# Designing a minibinder against an anti-sigma factor antagonist

A lone tyrosine was the only aromatic residue in the binding site of this target, an anti-sigma factor antagonist from Micromonosporaceae. Around it lay a mostly helical surface of aliphatic, polar and charged side chains.

Target sequence: MTDGRWEMSPDLESTAAELSLTVVRDGAEVRVAADGEVDMSTADSLRDCLDELLDQKPEKVVVDLAGVTFLDSSGIATLVRAYNRAINQGAGLNVVNCQANVRRVLELTGLLAVMTEGT

Starting binder, 63 residues: PLSPEERIAVQAELNREVFDVLSARLRRAGPGERAEVREDMRAAAKFVPDPATREELRARINQ

Predicted starting complex, target first:
Amino acid sequence: MTDGRWEMSPDLESTAAELSLTVVRDGAEVRVAADGEVDMSTADSLRDCLDELLDQKPEKVVVDLAGVTFLDSSGIATLVRAYNRAINQGAGLNVVNCQANVRRVLELTGLLAVMTEGT
Amino acid sequence: PLSPEERIAVQAELNREVFDVLSARLRRAGPGERAEVREDMRAAAKFVPDPATREELRARINQ
Repeated sequence: MTDGRWEMSPDLESTAAELSLTVVRDGAEVRVAADGEVDMSTADSLRDCLDELLDQKPEKVVVDLAGVTFLDSSGIATLVRAYNRAINQGAGLNVVNCQANVRRVLELTGLLAVMTEGT
Repeated sequence: PLSPEERIAVQAELNREVFDVLSARLRRAGPGERAEVREDMRAAAKFVPDPATREELRARINQ
């Protein structure tokens, strides 16, 4: 107790997997900033967000992974889907700002070069 | 650092895990979504670096 009043605060229990997404539109480009962890419990939120943005037919989607501390196979599958959808509708999709662990997973799965080309 | 052989094995394992996620999604997909999920599986296989792993995963798409 460091605040001078004893209180139980369950909102400090932020150790569960969480993902927050911030969308910024700049003309025909859309940027999605992801913050947190992408795993089985959060990957659907990212997928749904990217699907909705791609439905709007942007020319380019930039996925900013600077805040992503963990990315597993569910996250990889989500990025593959979004990339494939973008290419099929004549758009581009790139990832940027990957942390070292995320960058390594993308490299090992064969996606790093594909998704960072032209950035 | 991984040997070349160990690197291929690790890559293959990760690529299979991605396919397992897509396969689970395929099993849950409604009738209108199945073609899209299979297309995602084809895209995922296309990016697999190891040719033997890539062909293994492609063979699974229509199962």

Every structure, gain, loss and tie described here was a computational estimate, not a measurement.

The binder's first helix ran past target S73, I76, A77, L108 and T109, while its second faced target R81, Y83, N84 and L111. Each candidate was made from, and compared with, the parent sequence, meaning the best design up to that point.

## Candidate 1: N15W

The binder bearing N15W far outperformed the starting sequence in predicted binding. In the first helix, N15 had hydrogen-bonded to the backbone of target T109. Tryptophan kept that bond and laid its ring against target T109 and L111, probably burying more nonpolar surface. Binder Q11 also gained a bond to the target L108 backbone, and binder F47 reached target V80. This candidate became the parent sequence.

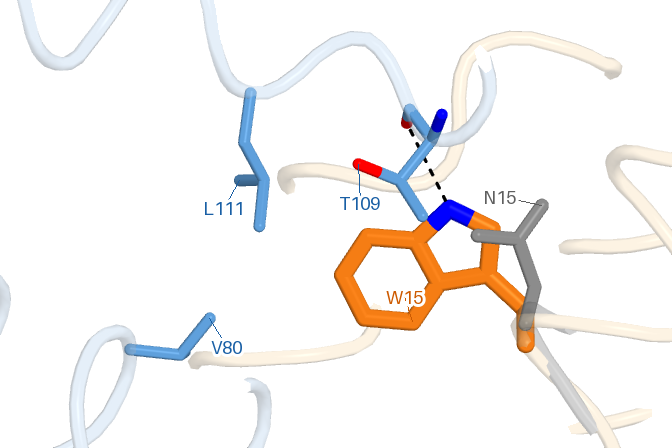
N15W beside target V80, T109 and L111, with the old side chain gray, the new one orange and target residues blue. Throughout, dashed lines are the polar contacts of just the one model drawn; only those that persist from model to model count as bonds in the text.

## Candidate 2: W15H

W15H rendered the binder far less potent in the prediction. Histidine retained the backbone bond and the contact with target T109 but no longer reached L111. The hydrogen bond was evidently not enough, and the smaller, more polar ring probably suited this hydrophobic patch poorly. W15 stayed.

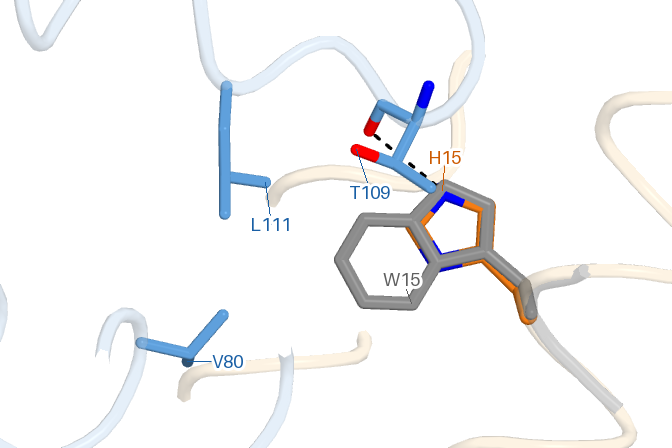
W15H near target V80, T109 and L111.

## Candidate 3: V10S, V21M and D40L

Together, V10S, V21M and D40L amounted to a large loss for predicted binding. In the first helix, serine gave up V10's contact with target L108, and methionine left target S73 and S74 for R85. In the second, leucine met target Y83 in place of D40's salt bridge to R81. The whole binder shifted, so no single replacement could be blamed, and none was kept.

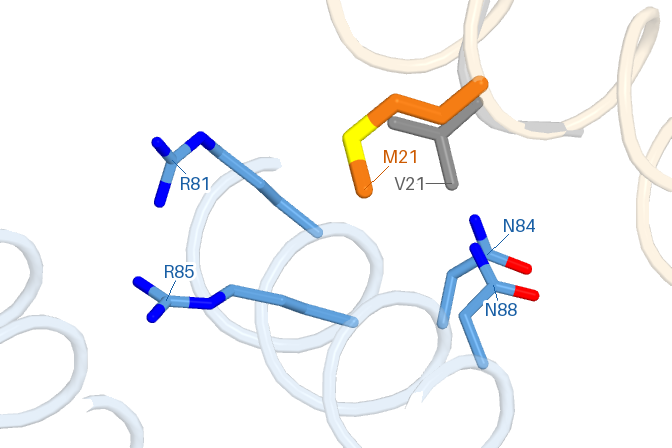
V21M near target R81, N84, R85 and N88, with the old binder laid onto the new placement.

## Candidate 4: E17F

E17F was predicted to be unfavorable for binding. The glutamate, in the first helix, had hydrogen-bonded to target S73, whereas phenylalanine only grazed it. The ring apparently found no nonpolar surface to make up for the lost polar contact, and E17 was retained.

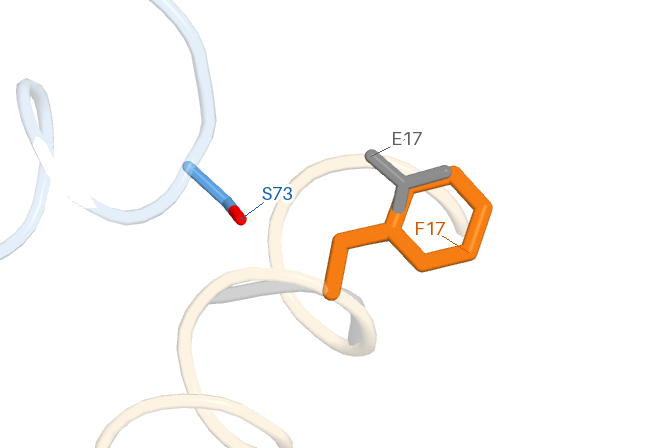
E17F beside target S73.

## Candidate 5: V18M

What V18M produced was much weaker predicted binding. V18 sat in the first helix against target S73, I76 and A77, and methionine held on to only I76 and A77. A long, flexible side chain probably fitted this close approach of helices less well than a compact one. The parent sequence stood.

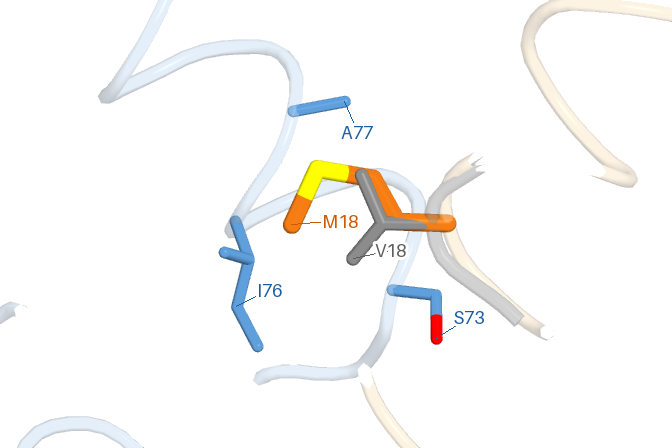
V18M with target S73, I76 and A77.

## Candidate 6: E17I and F47Y

The binder bearing E17I and F47Y fell far short of the parent sequence in the model. Isoleucine rested against target S73 but could not hydrogen-bond through its side chain. In the second helix, tyrosine kept F47's contacts with target V80, Y83 and V114 but lost L111. Either replacement could have contributed, and both were dropped.

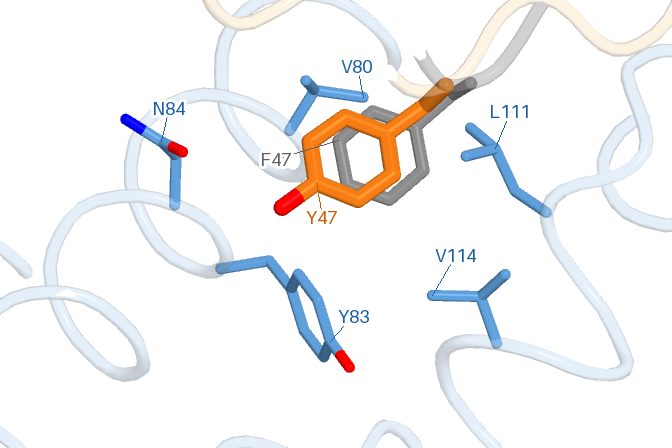
F47Y among target V80, Y83, N84, L111 and V114.

## Candidate 7: Q11W

Q11W made the binder a much poorer predicted partner for the target. Q11, in the first helix, had bonded to the backbone of target L108 and lain against T109. Tryptophan simply leaned on L108. Although binder W15 gained target I76, the result suggested that a polar link to the backbone mattered more here than bulk. Q11 remained.

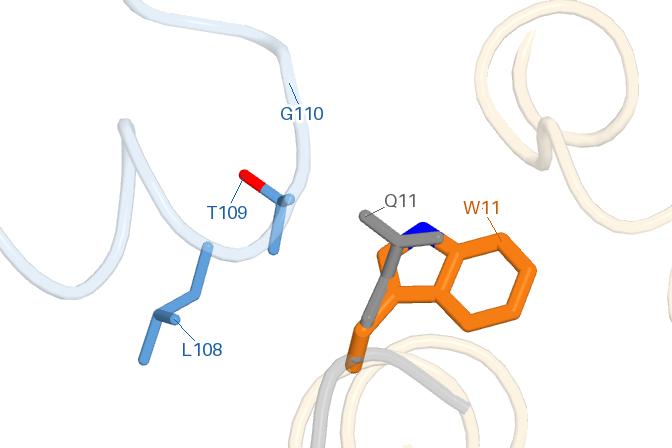
Q11W beside target L108, T109 and G110.

## Candidate 8: V10D, E17H and E33W

The combination of V10D, E17H and E33W was a large setback for computed binding. Aspartate still touched target L108, but set a charge against a hydrocarbon side chain. Histidine lost E17's bond to target S73, while position 33, in the second helix, had no consistent contact before or after. The first two replacements were plausible causes, though neither was isolated. All were discarded.

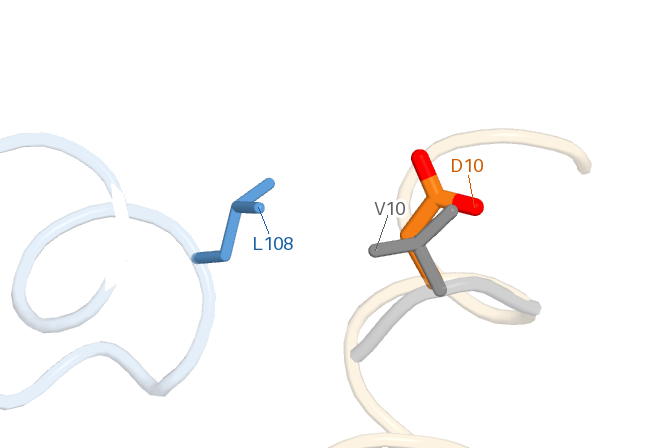
V10D beside target L108.

## Candidate 9: Q11V, V18M and E33D

Q11V, V18M and E33D together were strongly unfavorable in the prediction, although the binder could not be placed with confidence, leaving its contacts uncertain. Valine lacked the amide with which Q11 could bond to the target L108 backbone, and V18M had already fared badly alone. The parent sequence was unchanged.

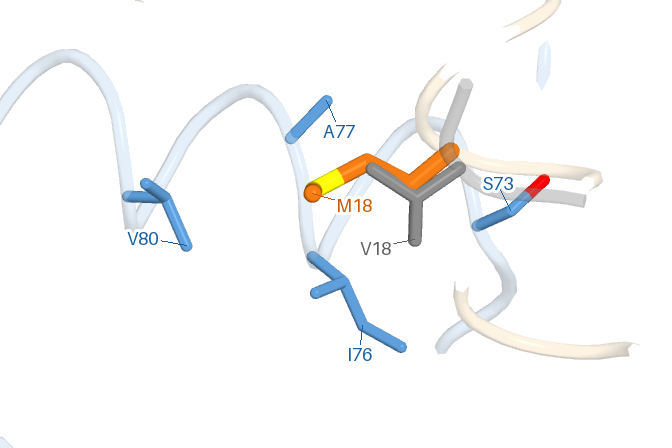
V18M near target S73, I76, A77 and V80.

## Candidate 10: V18N

V18N led to weaker modelled binding. Asparagine formed a hydrogen bond to the backbone of target S73 and still met A77, but lost valine's contact with I76. Taken with V18M, this suggested that the position needed both compactness and nonpolar character. Valine was kept.

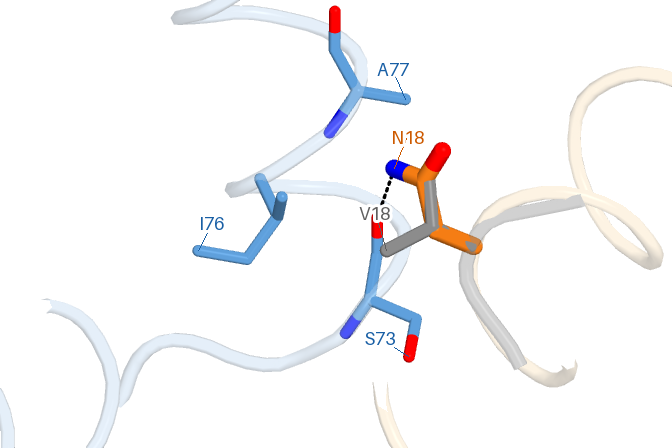
V18N with target S73, I76 and A77.

## Candidate 11: R7A, V10A and L14S

The binder bearing R7A, V10A and L14S was predicted to perform far below the parent sequence. All three replacements shortened side chains on one face of the first helix. R7A removed a positive charge near target R104, which might have helped. However, V10A let go of target L108, and L14S only brushed L108, T109 and S73. Uncovering L108 was a likely cost, and the set was rejected.

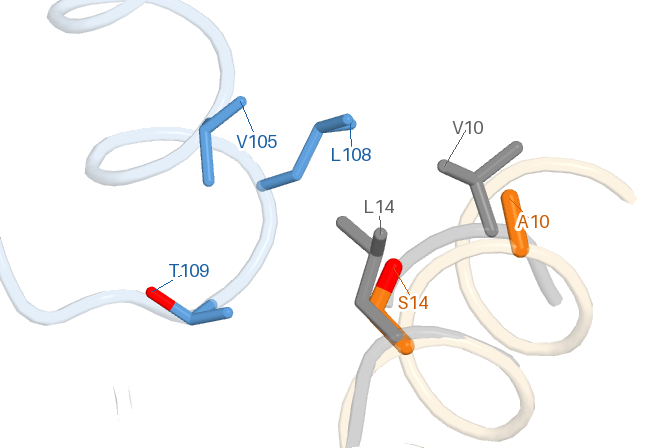
L14S and V10A near target V105, L108 and T109.

## Candidate 12: V21L

V21L left the binder less potent, as modelled. Valine had lain against target S73 and S74, whereas leucine touched S74 and target M40. Binder W15 gained target I76, but E17 lost its bond to target S73 and L22 lost target A77. The longer side chain may have disturbed the seating of its helix, and V21 stayed.

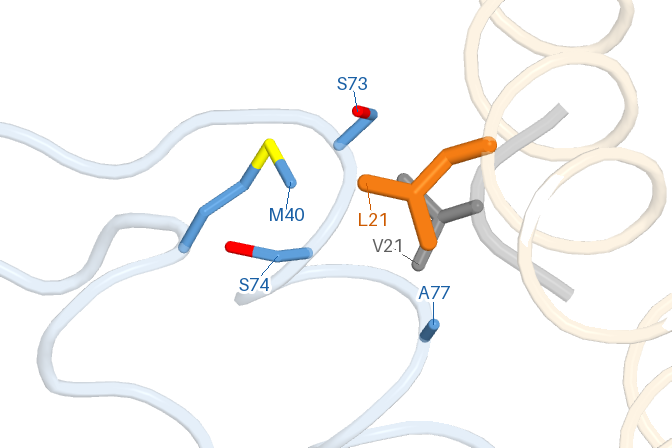
V21L near target M40, S73, S74 and A77.

## Candidate 13: Q11N and E33S

Q11N with E33S was a gain for predicted binding. The shorter asparagine kept Q11's bond to the backbone of target L108 and added one to that of T109, while binder W15 reached target I76 and V80. Position 33 had no lasting contact as either residue. The contacts pointed toward N11, but the replacements were not separated. Both entered the parent sequence.

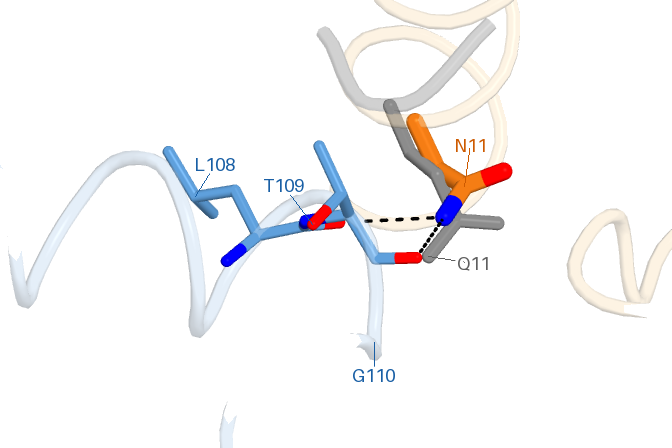
Q11N beside target L108, T109 and G110.

## Candidate 14: E39Q and A43K

The pairing of E39Q and A43K was computed to be highly unfavorable. In the second helix, A43 had nestled against target N84, and E39 had skimmed N84 and N88. Neither new residue held a contact, and the binder adopted a different placement. Lysine may have been too large for alanine's space, although it was not tested alone. Neither replacement was retained.

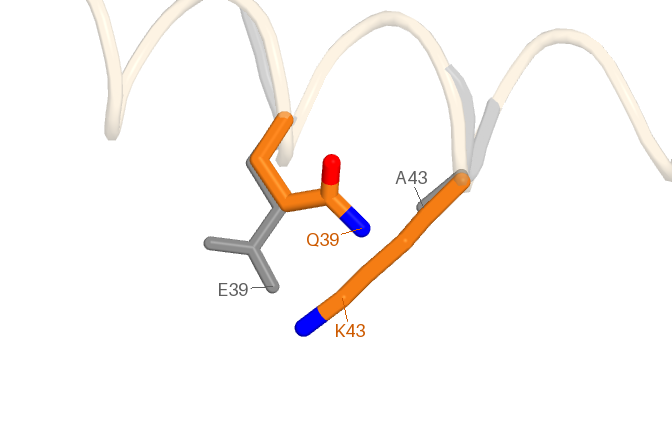
A43K and E39Q, with the old binder laid onto the new placement and no target residue close enough to be drawn.

## Candidate 15: E36M and E39K

What E36M and E39K produced was a steep fall in predicted binding. Methionine, like E36 before it, only grazed target R81, lysine brushed target N88, and binder W15 lost target I76. These small changes explained little. Removing negative charge and adding positive charge near R81 may have been the cost. The parent sequence was kept.

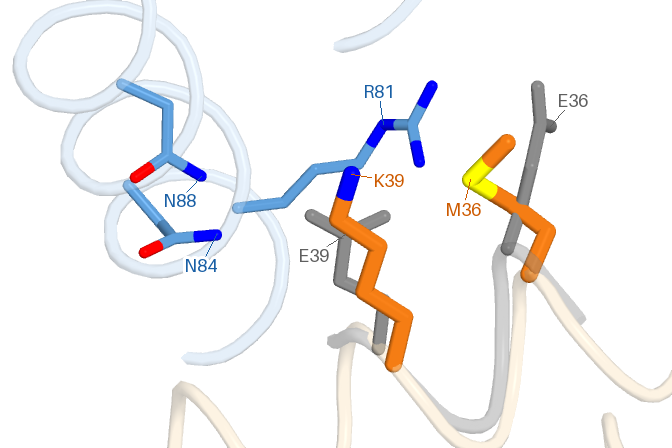
E36M and E39K near target R81, N84 and N88.

## Candidate 16: S33E, E39S and P49T

The binder bearing S33E, E39S and P49T outperformed the parent sequence in the prediction. The restored E33 now formed a salt bridge with target R47. Where E39 had only skimmed target N84, S39 hydrogen-bonded to it through both backbone and side chain. Loop position 49 had no stable contact either way.

Elsewhere, binder R7 paired with target E107 and binder R25 with target D44, while E17 lost its bond to target S73 and F47 left target V80. The credit could not be divided, and all three replacements were carried forward.

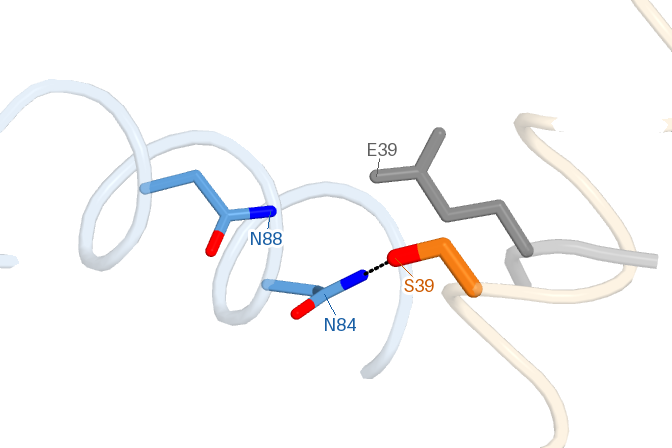
E39S beside target N84 and N88.

## Candidate 17: F47Y

F47Y rendered the binder far less potent in the model. Binder F47 now lay against target G110, L111 and V114. Tyrosine lost G110, and binder S39 lost its backbone bond to target N84. The replacement added only a hydroxyl, which probably crowded a nonpolar patch or was costly to bury there. The same effect could have contributed in candidate 6. F47 was retained.

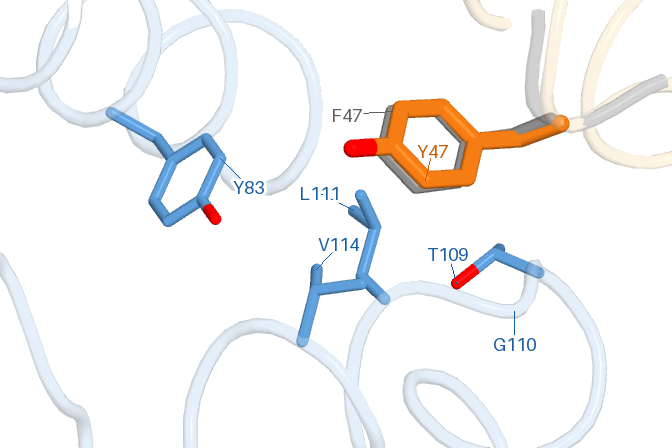
F47Y among target Y83, T109, G110, L111 and V114.

## Candidate 18: W15L

W15L made essentially no difference to predicted binding. Tryptophan had covered target I76, V80, T109 and L111 and bonded to the T109 backbone. Leucine scarcely reached T109, although binder L2 gained target L108. The contacts did not explain the tie. Set beside asparagine and histidine, which were compared in earlier backgrounds, leucine hinted that hydrophobicity mattered more here than the ring itself. W15 stayed.

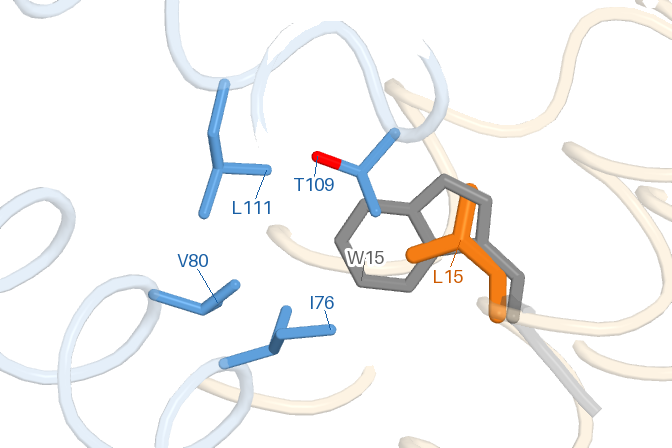
W15L near target I76, V80, T109 and L111.

## Candidate 19: R7A, A44Y and F47E

R7A, A44Y and F47E together were a large predicted loss, with no reliable placement from which to read new contacts. R7A removed the partner of target E107, A44Y added bulk to the second helix near target V80, and F47E put a charge where the ring had met L111 and V114. Any of these could have been disruptive, and none was adopted.

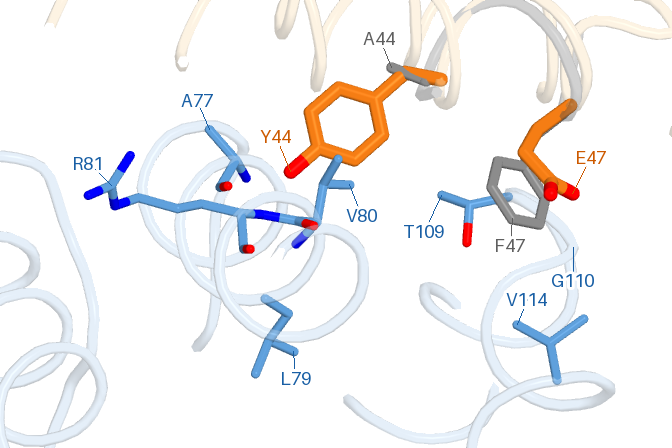
F47E and A44Y near target V80, R81, T109, G110 and V114, with the variant laid onto the earlier design's placement.

## The final design

Candidate 16 was the best overall. It differed from the start by Q11N, N15W, E39S and P49T, and was predicted to bind far better, with a confidently modelled interface.

Final sequence: PLSPEERIAVNAELWREVFDVLSARLRRAGPGERAEVRSDMRAAAKFVTDPATREELRARINQ

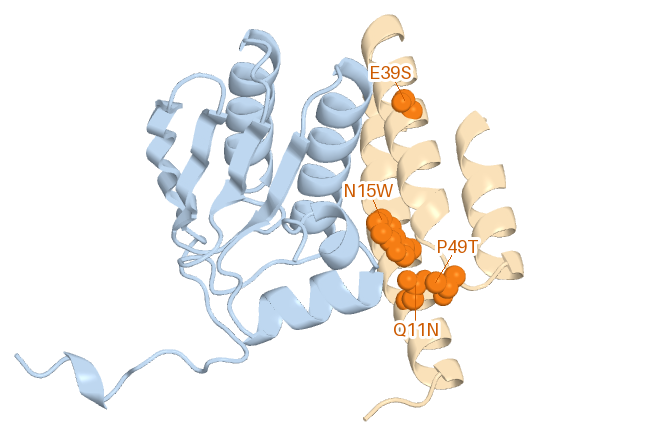
The final complex, with the target pale blue, the binder pale orange and side chains that differ from the start shown as orange spheres.

## What the predictions favored

The predictions favored a nonpolar core. Binder position 15 suited a hydrophobic residue: tryptophan spanned target I76, V80, T109 and L111, although leucine did about as well. Phenylalanine suited binder position 47, against target G110, L111 and V114. Compact valines at 18 and 21 fitted the target helix from S73 to A77, and binder V10 and L14 covered target L108.

Around this core, the favored design used polar side chains. An amide at binder position 11 bonded to the target L108 backbone, and binder S39 and A43 kept the surface small beside target N84. Binder E33 paired with target R47, E36 and D40 with target R81, R7 with target E107, and R25 with target D44. Support for these polar choices came largely from combined replacements and modelled contacts.

The replacements most clearly disfavored in the binder were histidine at 15, tyrosine at 47, tryptophan at 11, phenylalanine at 17, a longer or polar residue at 18, and leucine at 21. With less certainty, the predictions also argued against uncovering target L108 and against placing lysine on the second helix near target R81 and N84.